# A nanobody at the surface of a MurNAc-LAA domain

The target is a MurNAc-LAA domain-containing protein from the Terrabacteria group.

Target sequence: MFLNNRDIKGIVVDAGHGGSDPGAISNGIYEKDLNLKAANYMYKRLQELGIPSVITRDTDQTLSREERLDIMNNSFGNGRDVIILSNHINSGGGEGQSVTK

Starting nanobody, numbered sequentially along the chain: QVQLVESGGGLVQAGGSLRLSCAASGSISNAIILGWYRQAPGKQRELVAVILFSSITLYADSVEGRSTISSDNAKNTVYLQLSSLKPEDTAVYYCNAELLSAGGEPEIYEYWGQGTQVTVSS

Here is the predicted structure of the unmutated complex.
């Protein structure tokens, strides 16, 4: 049903930062926690919609750059038929979201 | 509390076009997901189109090539352009927004409009 453009193999949902890397911090709110909440929500919705997907982290954990790239590049391969959906929410109380392909 | 109000539905002949609008009472710039769904009588509600993280658009196979979802965050409005309409497109169309709260404890809230009827005559 989904991925009707270009026969997408799957979506990797990336929760930016995590664990010992809090990201931006403002008013006691850590970017890593906002990113995780958004990523878990997106992942749940993708699963409910039947879209092949994985998530880089589903808990507050530290991912090395190597671990994160391994998930991004090797979960569905690294071709143009894989979407990397990265979520980085700035700590200033507003929202910023990004998508990397 | 955000309210979503759909408009632009109606009766149209097969082969025609409609543009559906969904006006939000608050900001949609914080959307995790913006979407359009539809439900025909006796059927389950199905996804038509979705915008993920305000960037990636995905479409159901049944409307691929005949639909475009978009948003105008300055106007807090989500659109669905439908063309080459078929009788099978007859349904109530619902707008969906899933928004991350900006203040207090972070939380994602799911909002739905009340729907707009699209009827395509053969």

All structures and effects here are computed, by comparing predicted interfaces, and none is measured.

## CDR1, CDR2 and the surface around Met42

The first candidate, Ile32→Val in CDR1, is predicted to bind about as tightly as the starting design. The isoleucine only grazes the target's helical Ala38, Tyr41 and Met42, while valine settles against Ala38 and Met42. The shorter hydrophobic side chain apparently serves just as well, and the start remains the best design so far.

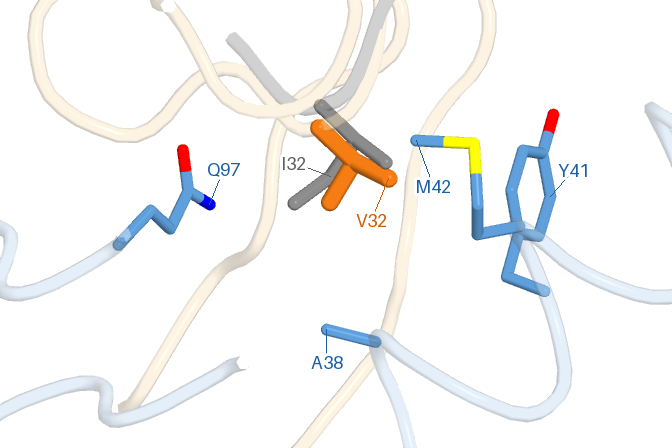
Ile32→Val, with the old side chain in gray, the new one in orange and the target's Ala38, Tyr41, Met42 and Gln97 in blue. Throughout, dashed lines are the polar contacts of just the one model drawn; the text goes by what most predictions agree on, which may be fewer bonds.

Ser55→Phe + Glu98→Leu is predicted to diminish binding sharply, and yields no reliable pose. Ser55 in CDR2 has no lasting target contact, but Glu98 in CDR3 hydrogen-bonds to the target's Tyr41, lies against it and forms a salt bridge with Arg45. Leucine can make neither polar interaction, though the added phenylalanine bulk could also be responsible.

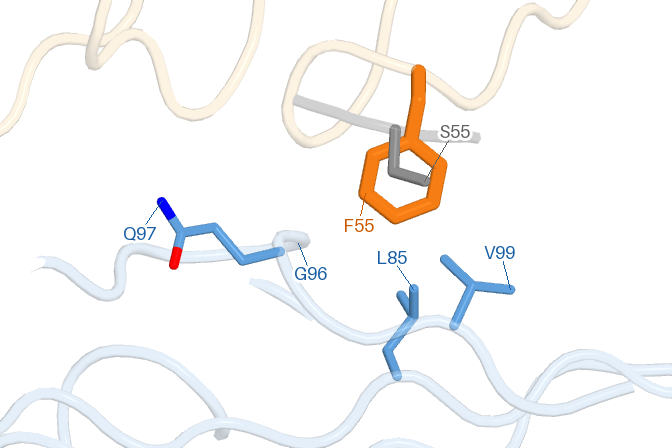
Ser55→Phe, with the target's Leu85, Gly96, Gln97 and Val99.

With Leu52→Thr + Ile56→Arg, both in CDR2, the nanobody is predicted to bind far more weakly, and its placement becomes uncertain. Leu52 normally covers the target's Met42 and Leu85, and Ile56 covers Ile83 and Leu85. This greasy patch probably suits a small polar group or a charge poorly, but the two effects cannot be separated.

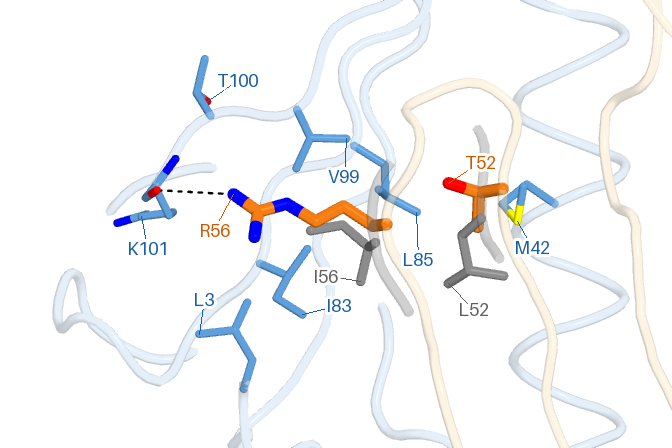
Leu52→Thr + Ile56→Arg, with target residues including Met42, Ile83, Leu85 and Val99.

Ile32→Leu + Ile108→Val leaves predicted binding essentially unchanged. Leucine in CDR1 rests on the target's Ala38 and Tyr41, and valine in CDR3 keeps the isoleucine's contacts with Lys37 and Tyr41. The nanobody's Phe53 leaves the target's Ala38, but overall the helix seems to tolerate this exchange of aliphatic side chains.

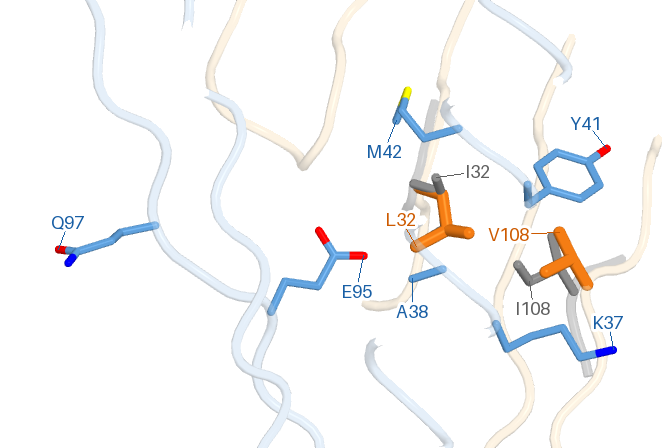
Ile32→Leu + Ile108→Val, with the target's Lys37, Ala38, Tyr41 and Met42.

## The Leu3 edge and the helix face

A candidate carrying Leu58→Glu in CDR2 is predicted to bind more weakly. Glutamate still touches the target's Leu3, as leucine does, but the pose shifts. The nanobody's Ile33 and Leu52 both leave the target's Met42, and new contacts with Tyr41, Leu46 and Leu49 appear not to compensate. A carboxylate is probably an awkward neighbor for this hydrophobic edge.

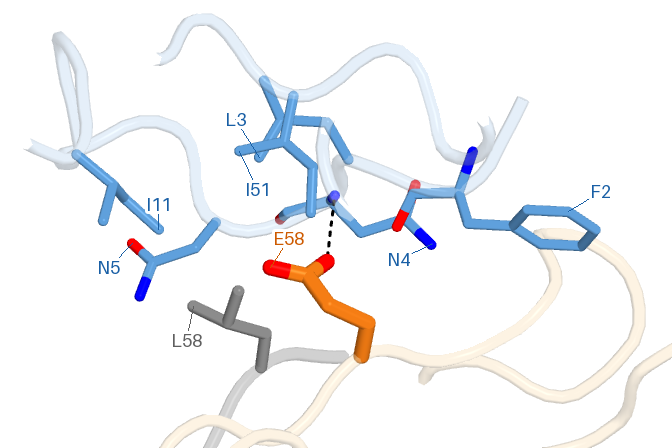
Leu58→Glu, with target residues including Phe2, Leu3, Ile11 and Ile51.

Glu98→Val + Glu110→Phe, both in CDR3, is predicted to diminish binding greatly, with no dependable model of the complex. Each glutamate pairs with the target's Arg45, and Glu98 also hydrogen-bonds to Tyr41. Removing both acids plausibly leaves that arginine without a countercharge, although a poor fit of either new side chain could contribute.

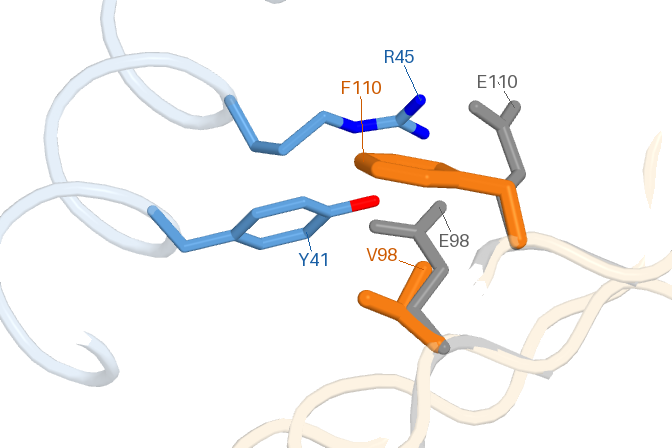
Glu98→Val + Glu110→Phe laid onto the earlier design's pose, with the target's Tyr41 and Arg45.

The candidate with Leu58→Arg + Glu98→Trp is predicted to bind much more weakly, and cannot be placed with confidence. One replacement brings a charge to the contact with the target's Leu3, and the other puts a large ring where glutamate meets Tyr41 and Arg45. Either could be disruptive.

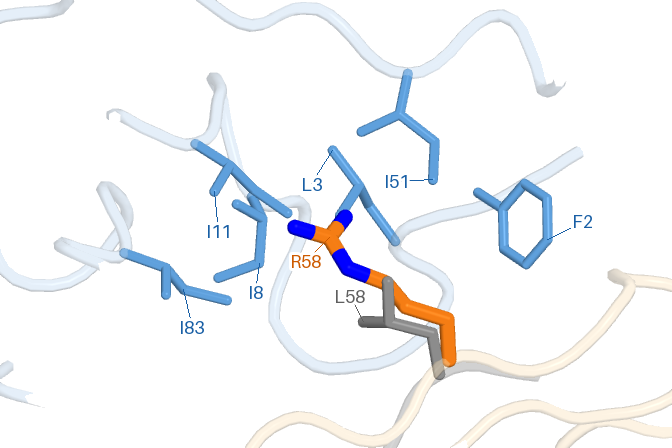
Leu58→Arg laid onto the earlier design's pose, with target residues including Leu3, Ile11 and Ile51.

Ile32→Asn + Ile108→Gln is predicted to diminish binding. Asn32 touches the target's Met42 and gains a hydrogen bond to Gln97, while Gln108 keeps Tyr41 but loses Lys37. The pose shifts, taking the nanobody's Leu52 off the target's Met42 and Leu85. Since aliphatic replacements at the same two positions are tolerated, polarity at one or both is the likely problem, despite the new hydrogen bond.

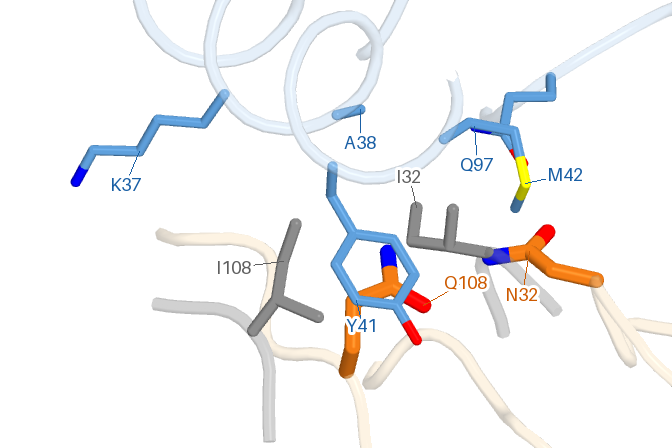
Ile32→Asn + Ile108→Gln, with the target's Lys37, Ala38, Tyr41, Met42 and Gln97.

## Around the CDR2 and CDR3 loops

Pro106→Gln in CDR3 makes little difference to predicted binding. Glutamine lies against the target's Leu34 and Lys37 just as proline does, and adds a hydrogen bond to Lys37 that involves the backbone. The proline ring therefore seems dispensable, and the extra bond brings no evident gain.

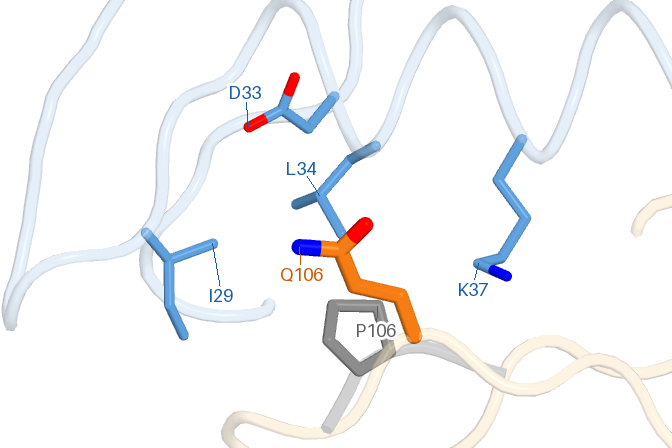
Pro106→Gln, with the target's Ile29, Asp33, Leu34 and Lys37.

With Phe53→Tyr + Gly104→Gln, the nanobody is predicted to bind about as tightly as before. The CDR2 ring stays on the target's Met42, Leu85 and Asn87, trades Ala38 for Gln97 and hydrogen-bonds to Asn87, while neighboring Leu52 loses the target's Leu85. These gains and losses may cancel. In CDR3, residue 104 only brushes the target's Ile29 either way.

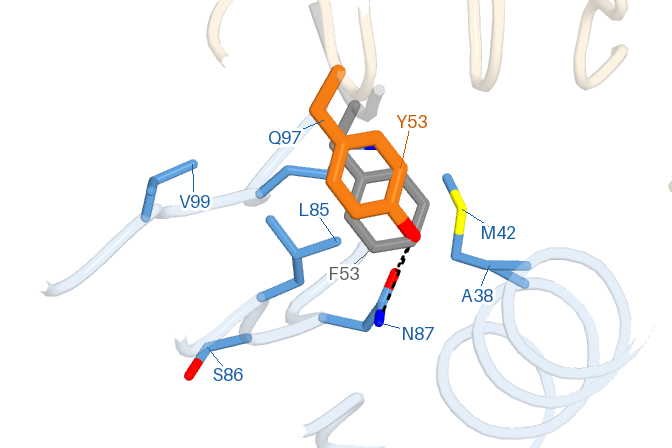
Phe53→Tyr, with target residues including Met42, Leu85, Asn87 and Gln97.

Leu58→Pro + Glu98→Ser gives a candidate predicted to bind more weakly. Proline touches the target's Ile51 in place of Leu3. Serine preserves the packing and hydrogen bond with the target's Tyr41 but gives up the salt bridge to Arg45. Either change could carry the cost, yet a defined pose survives, suggesting that a small residue fits at 98.

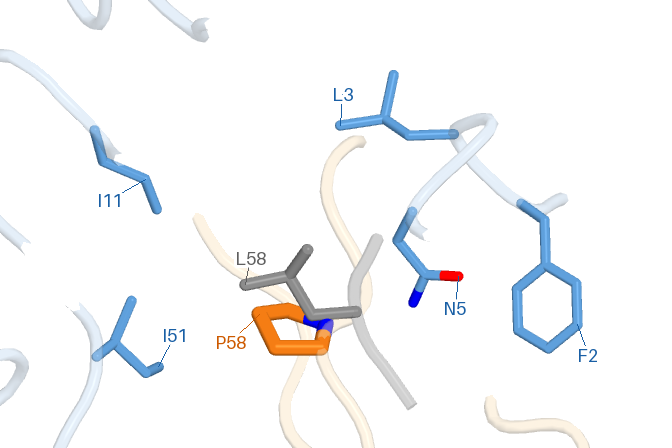
Leu58→Pro, with target residues including Leu3, Ile11 and Ile51.

A large drop in binding is predicted for Ser54→Tyr + Glu98→Arg, which has no trustworthy pose. Ser54 in CDR2 makes no persistent target contact, whereas Arg98 would put a long, positive side chain beside the target's Arg45. Repulsion and crowding are plausible, though the tyrosine cannot be excluded as a cause.

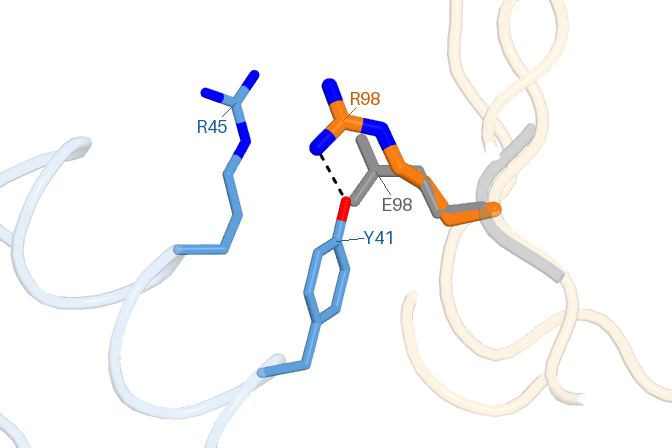
Glu98→Arg, with the target's Tyr41 and Arg45.

## The target's N-terminus

Tyr59→Asn + Gly104→Ala is predicted to boost binding. Tyr59 in CDR2 only skims the target's first few residues, but Asn59 makes a main-chain hydrogen bond with the backbone of Phe2, and the framework's Tyr37 gains contact with the target's Leu49. Ala104 remains marginal at the target's Ile29. The contacts point toward position 59 without isolating it, and both replacements are carried forward in the new best design so far.

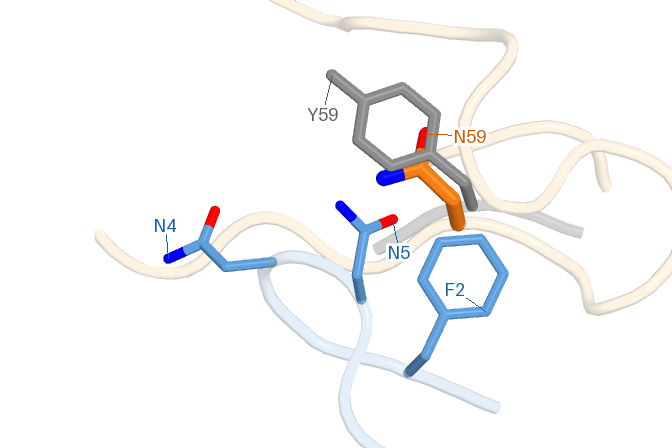
Tyr59→Asn, with the target's Phe2, Asn4 and Asn5.

On that background, Asn59→Ile is predicted to leave binding much the same. The backbone bond to the target's Phe2 persists, so it does not need the asparagine amide. Elsewhere, the nanobody's Phe53 and Ile56 pick up the target's Gln97 and Val99, respectively, while its Leu58 loses Leu3. Asn59 stays.

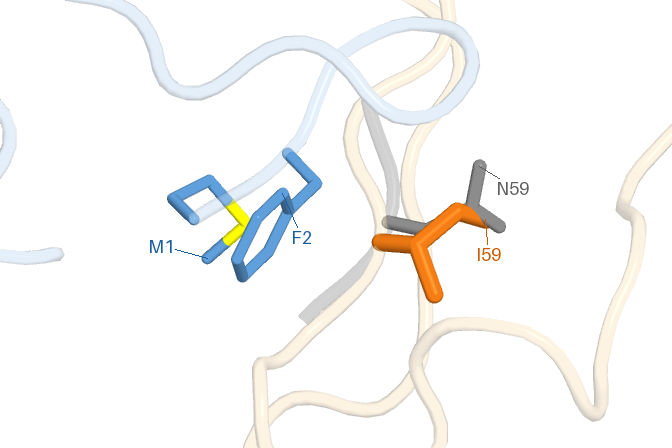
Asn59→Ile, with the target's Met1 and Phe2.

Ile32→Val + Asn59→Arg is predicted to bind about as tightly as the best design so far. Val32 rests on the target's Met42, and Arg59 keeps the backbone bond to Phe2, as very different side chains evidently can. The target's Arg45 loses its salt bridge with the nanobody's Glu110 but gains a hydrogen bond from Tyr37, perhaps an even trade. Neither replacement is kept.

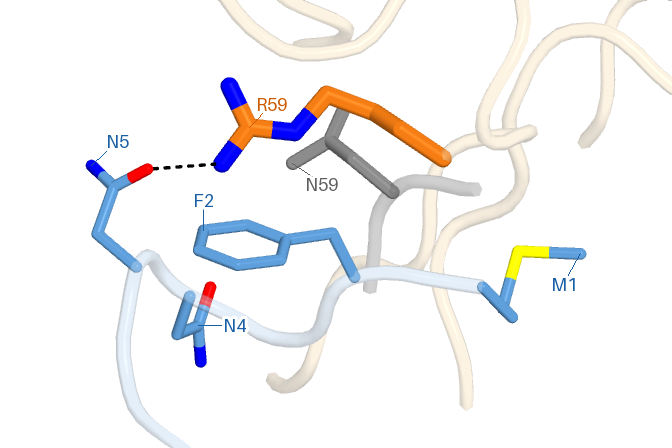
Asn59→Arg, with the target's Met1, Phe2, Asn4 and Asn5.

## Around Tyr41 and Arg45

The candidate with Ile33→Leu + Glu98→Pro is predicted to bind more tightly, and becomes the best design so far. Leu33 in CDR1 keeps the target's Tyr41 and Arg45 but loses Met42. Pro98 lies against Tyr41 without the glutamate's hydrogen bond or salt bridge, so neither is indispensable. The pose shifts, bringing the nanobody's Ile32 onto the target's Tyr41 and Met42, and the framework's Leu47 onto Arg45, though some other contacts lapse. A compact proline may let the surfaces settle better, but the credit belongs to the pair.

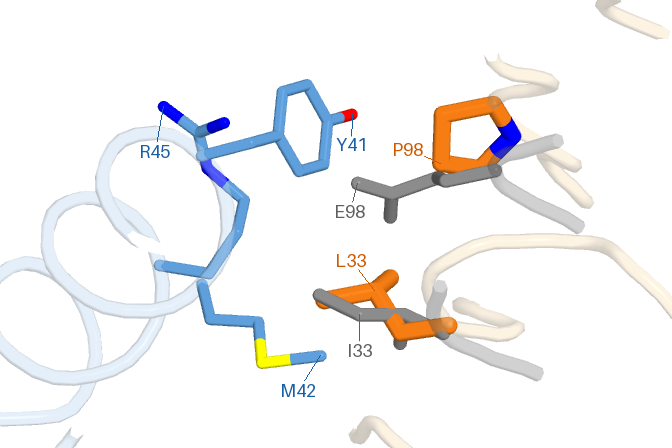
Ile33→Leu + Glu98→Pro, with the target's Tyr41, Met42 and Arg45.

Adding Ile108→Phe is predicted to boost binding further. Isoleucine reaches the target's Lys37 and Tyr41, while the ring also spans Leu34, Ala38 and the strand residue Ile89, apparently filling a hydrophobic hollow. The nanobody's Leu33 regains the target's Met42, and its Tyr37 hydrogen-bonds to Arg45 and Glu48. This single replacement accounts for the gain and is carried forward.

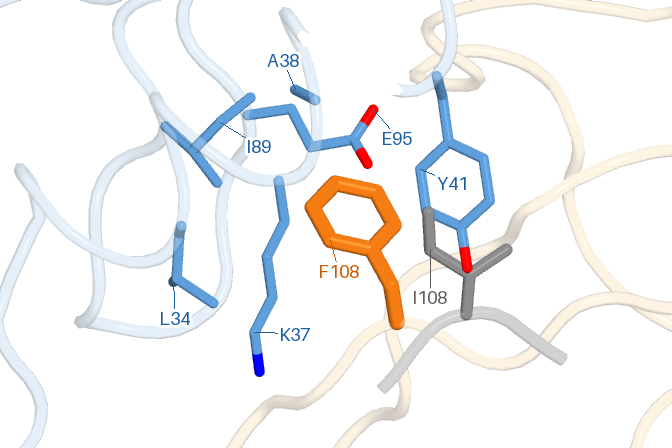
Ile108→Phe, with target residues including Leu34, Lys37, Ala38, Tyr41 and Ile89.

Pro98→Lys is predicted to diminish binding severely, leaving no credible pose. Where proline sits against the target's Tyr41, lysine would bring length and positive charge close to Arg45. Here the position is tested alone, and the result suggests a site intolerant of bulk, positive charge or both.

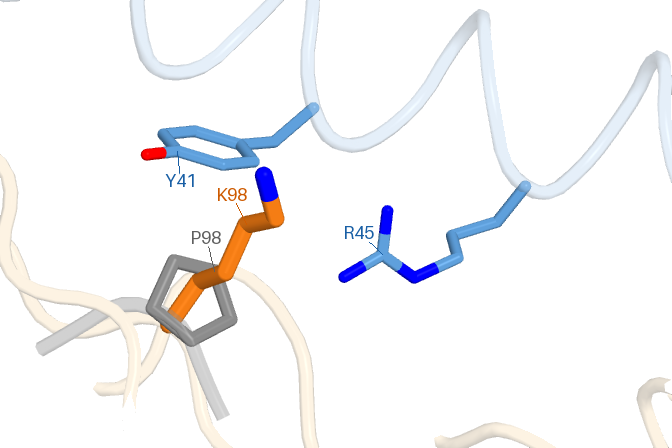
Pro98→Lys laid onto the earlier design's pose, with the target's Tyr41 and Arg45.

With Asn30→Ile + Glu110→Phe, the nanobody is predicted to bind far more weakly, and its position is unresolved. Asn30 in CDR1 lies against the target's Glu95, and Glu110 pairs with Arg45, so both replacements put hydrophobic groups beside charges. Phe110 also featured in an earlier large loss, but it is never tested alone.

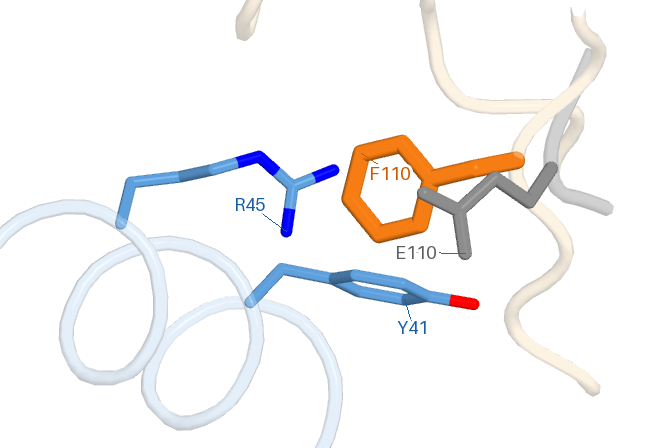
Glu110→Phe laid onto the earlier design's pose, with the target's Tyr41 and Arg45.

## The whole interface

The best design overall carries Ile33→Leu + Tyr59→Asn + Glu98→Pro + Gly104→Ala + Ile108→Phe. It is predicted to bind far more tightly than the start, with a confidently modelled interface.

Final nanobody: QVQLVESGGGLVQAGGSLRLSCAASGSISNAILLGWYRQAPGKQRELVAVILFSSITLNADSVEGRSTISSDNAKNTVYLQLSSLKPEDTAVYYCNAPLLSAGAEPEFYEYWGQGTQVTVSS

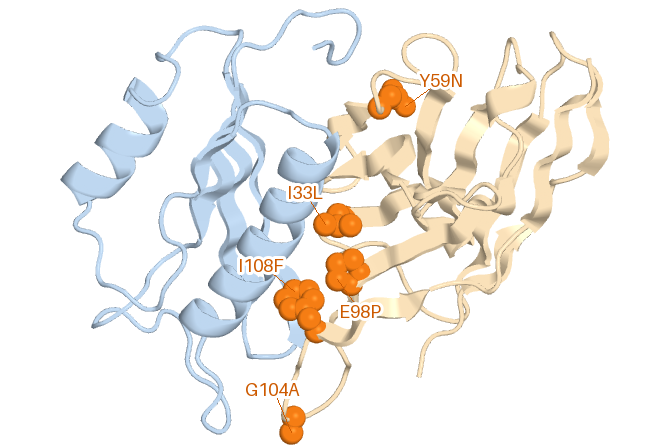
The final complex, with the target in pale blue, the nanobody in pale orange and side chains that differ from the start as orange spheres.

The predictions favor hydrophobic coverage of the target's helix and neighboring strands. The clearest preference is phenylalanine at nanobody position 108, against the target's Leu34, Lys37, Ala38, Tyr41 and Ile89. Aliphatic residues at 32 and 33 cover the surface around the target's Tyr41 and Met42. In CDR2, the favored pattern is an aromatic ring at 53 over the target's Leu85 and Asn87, with nonpolar residues at 52, 56 and 58.

At nanobody position 98, the predictions favor compact proline, alongside Leu33. The target's charges find polar partners around this core: Arg45 meets the nanobody's Tyr37, Asn96 and Glu110, and Lys37 meets its Glu107. Positions 59 and 106 accept varied side chains.

The predictions argue against lysine at nanobody position 98 and glutamate at 58. On the weaker evidence of paired replacements, they also discourage other large residues at 98, phenylalanine at 110, and polar side chains in the hydrophobic contacts, even when these add a hydrogen bond.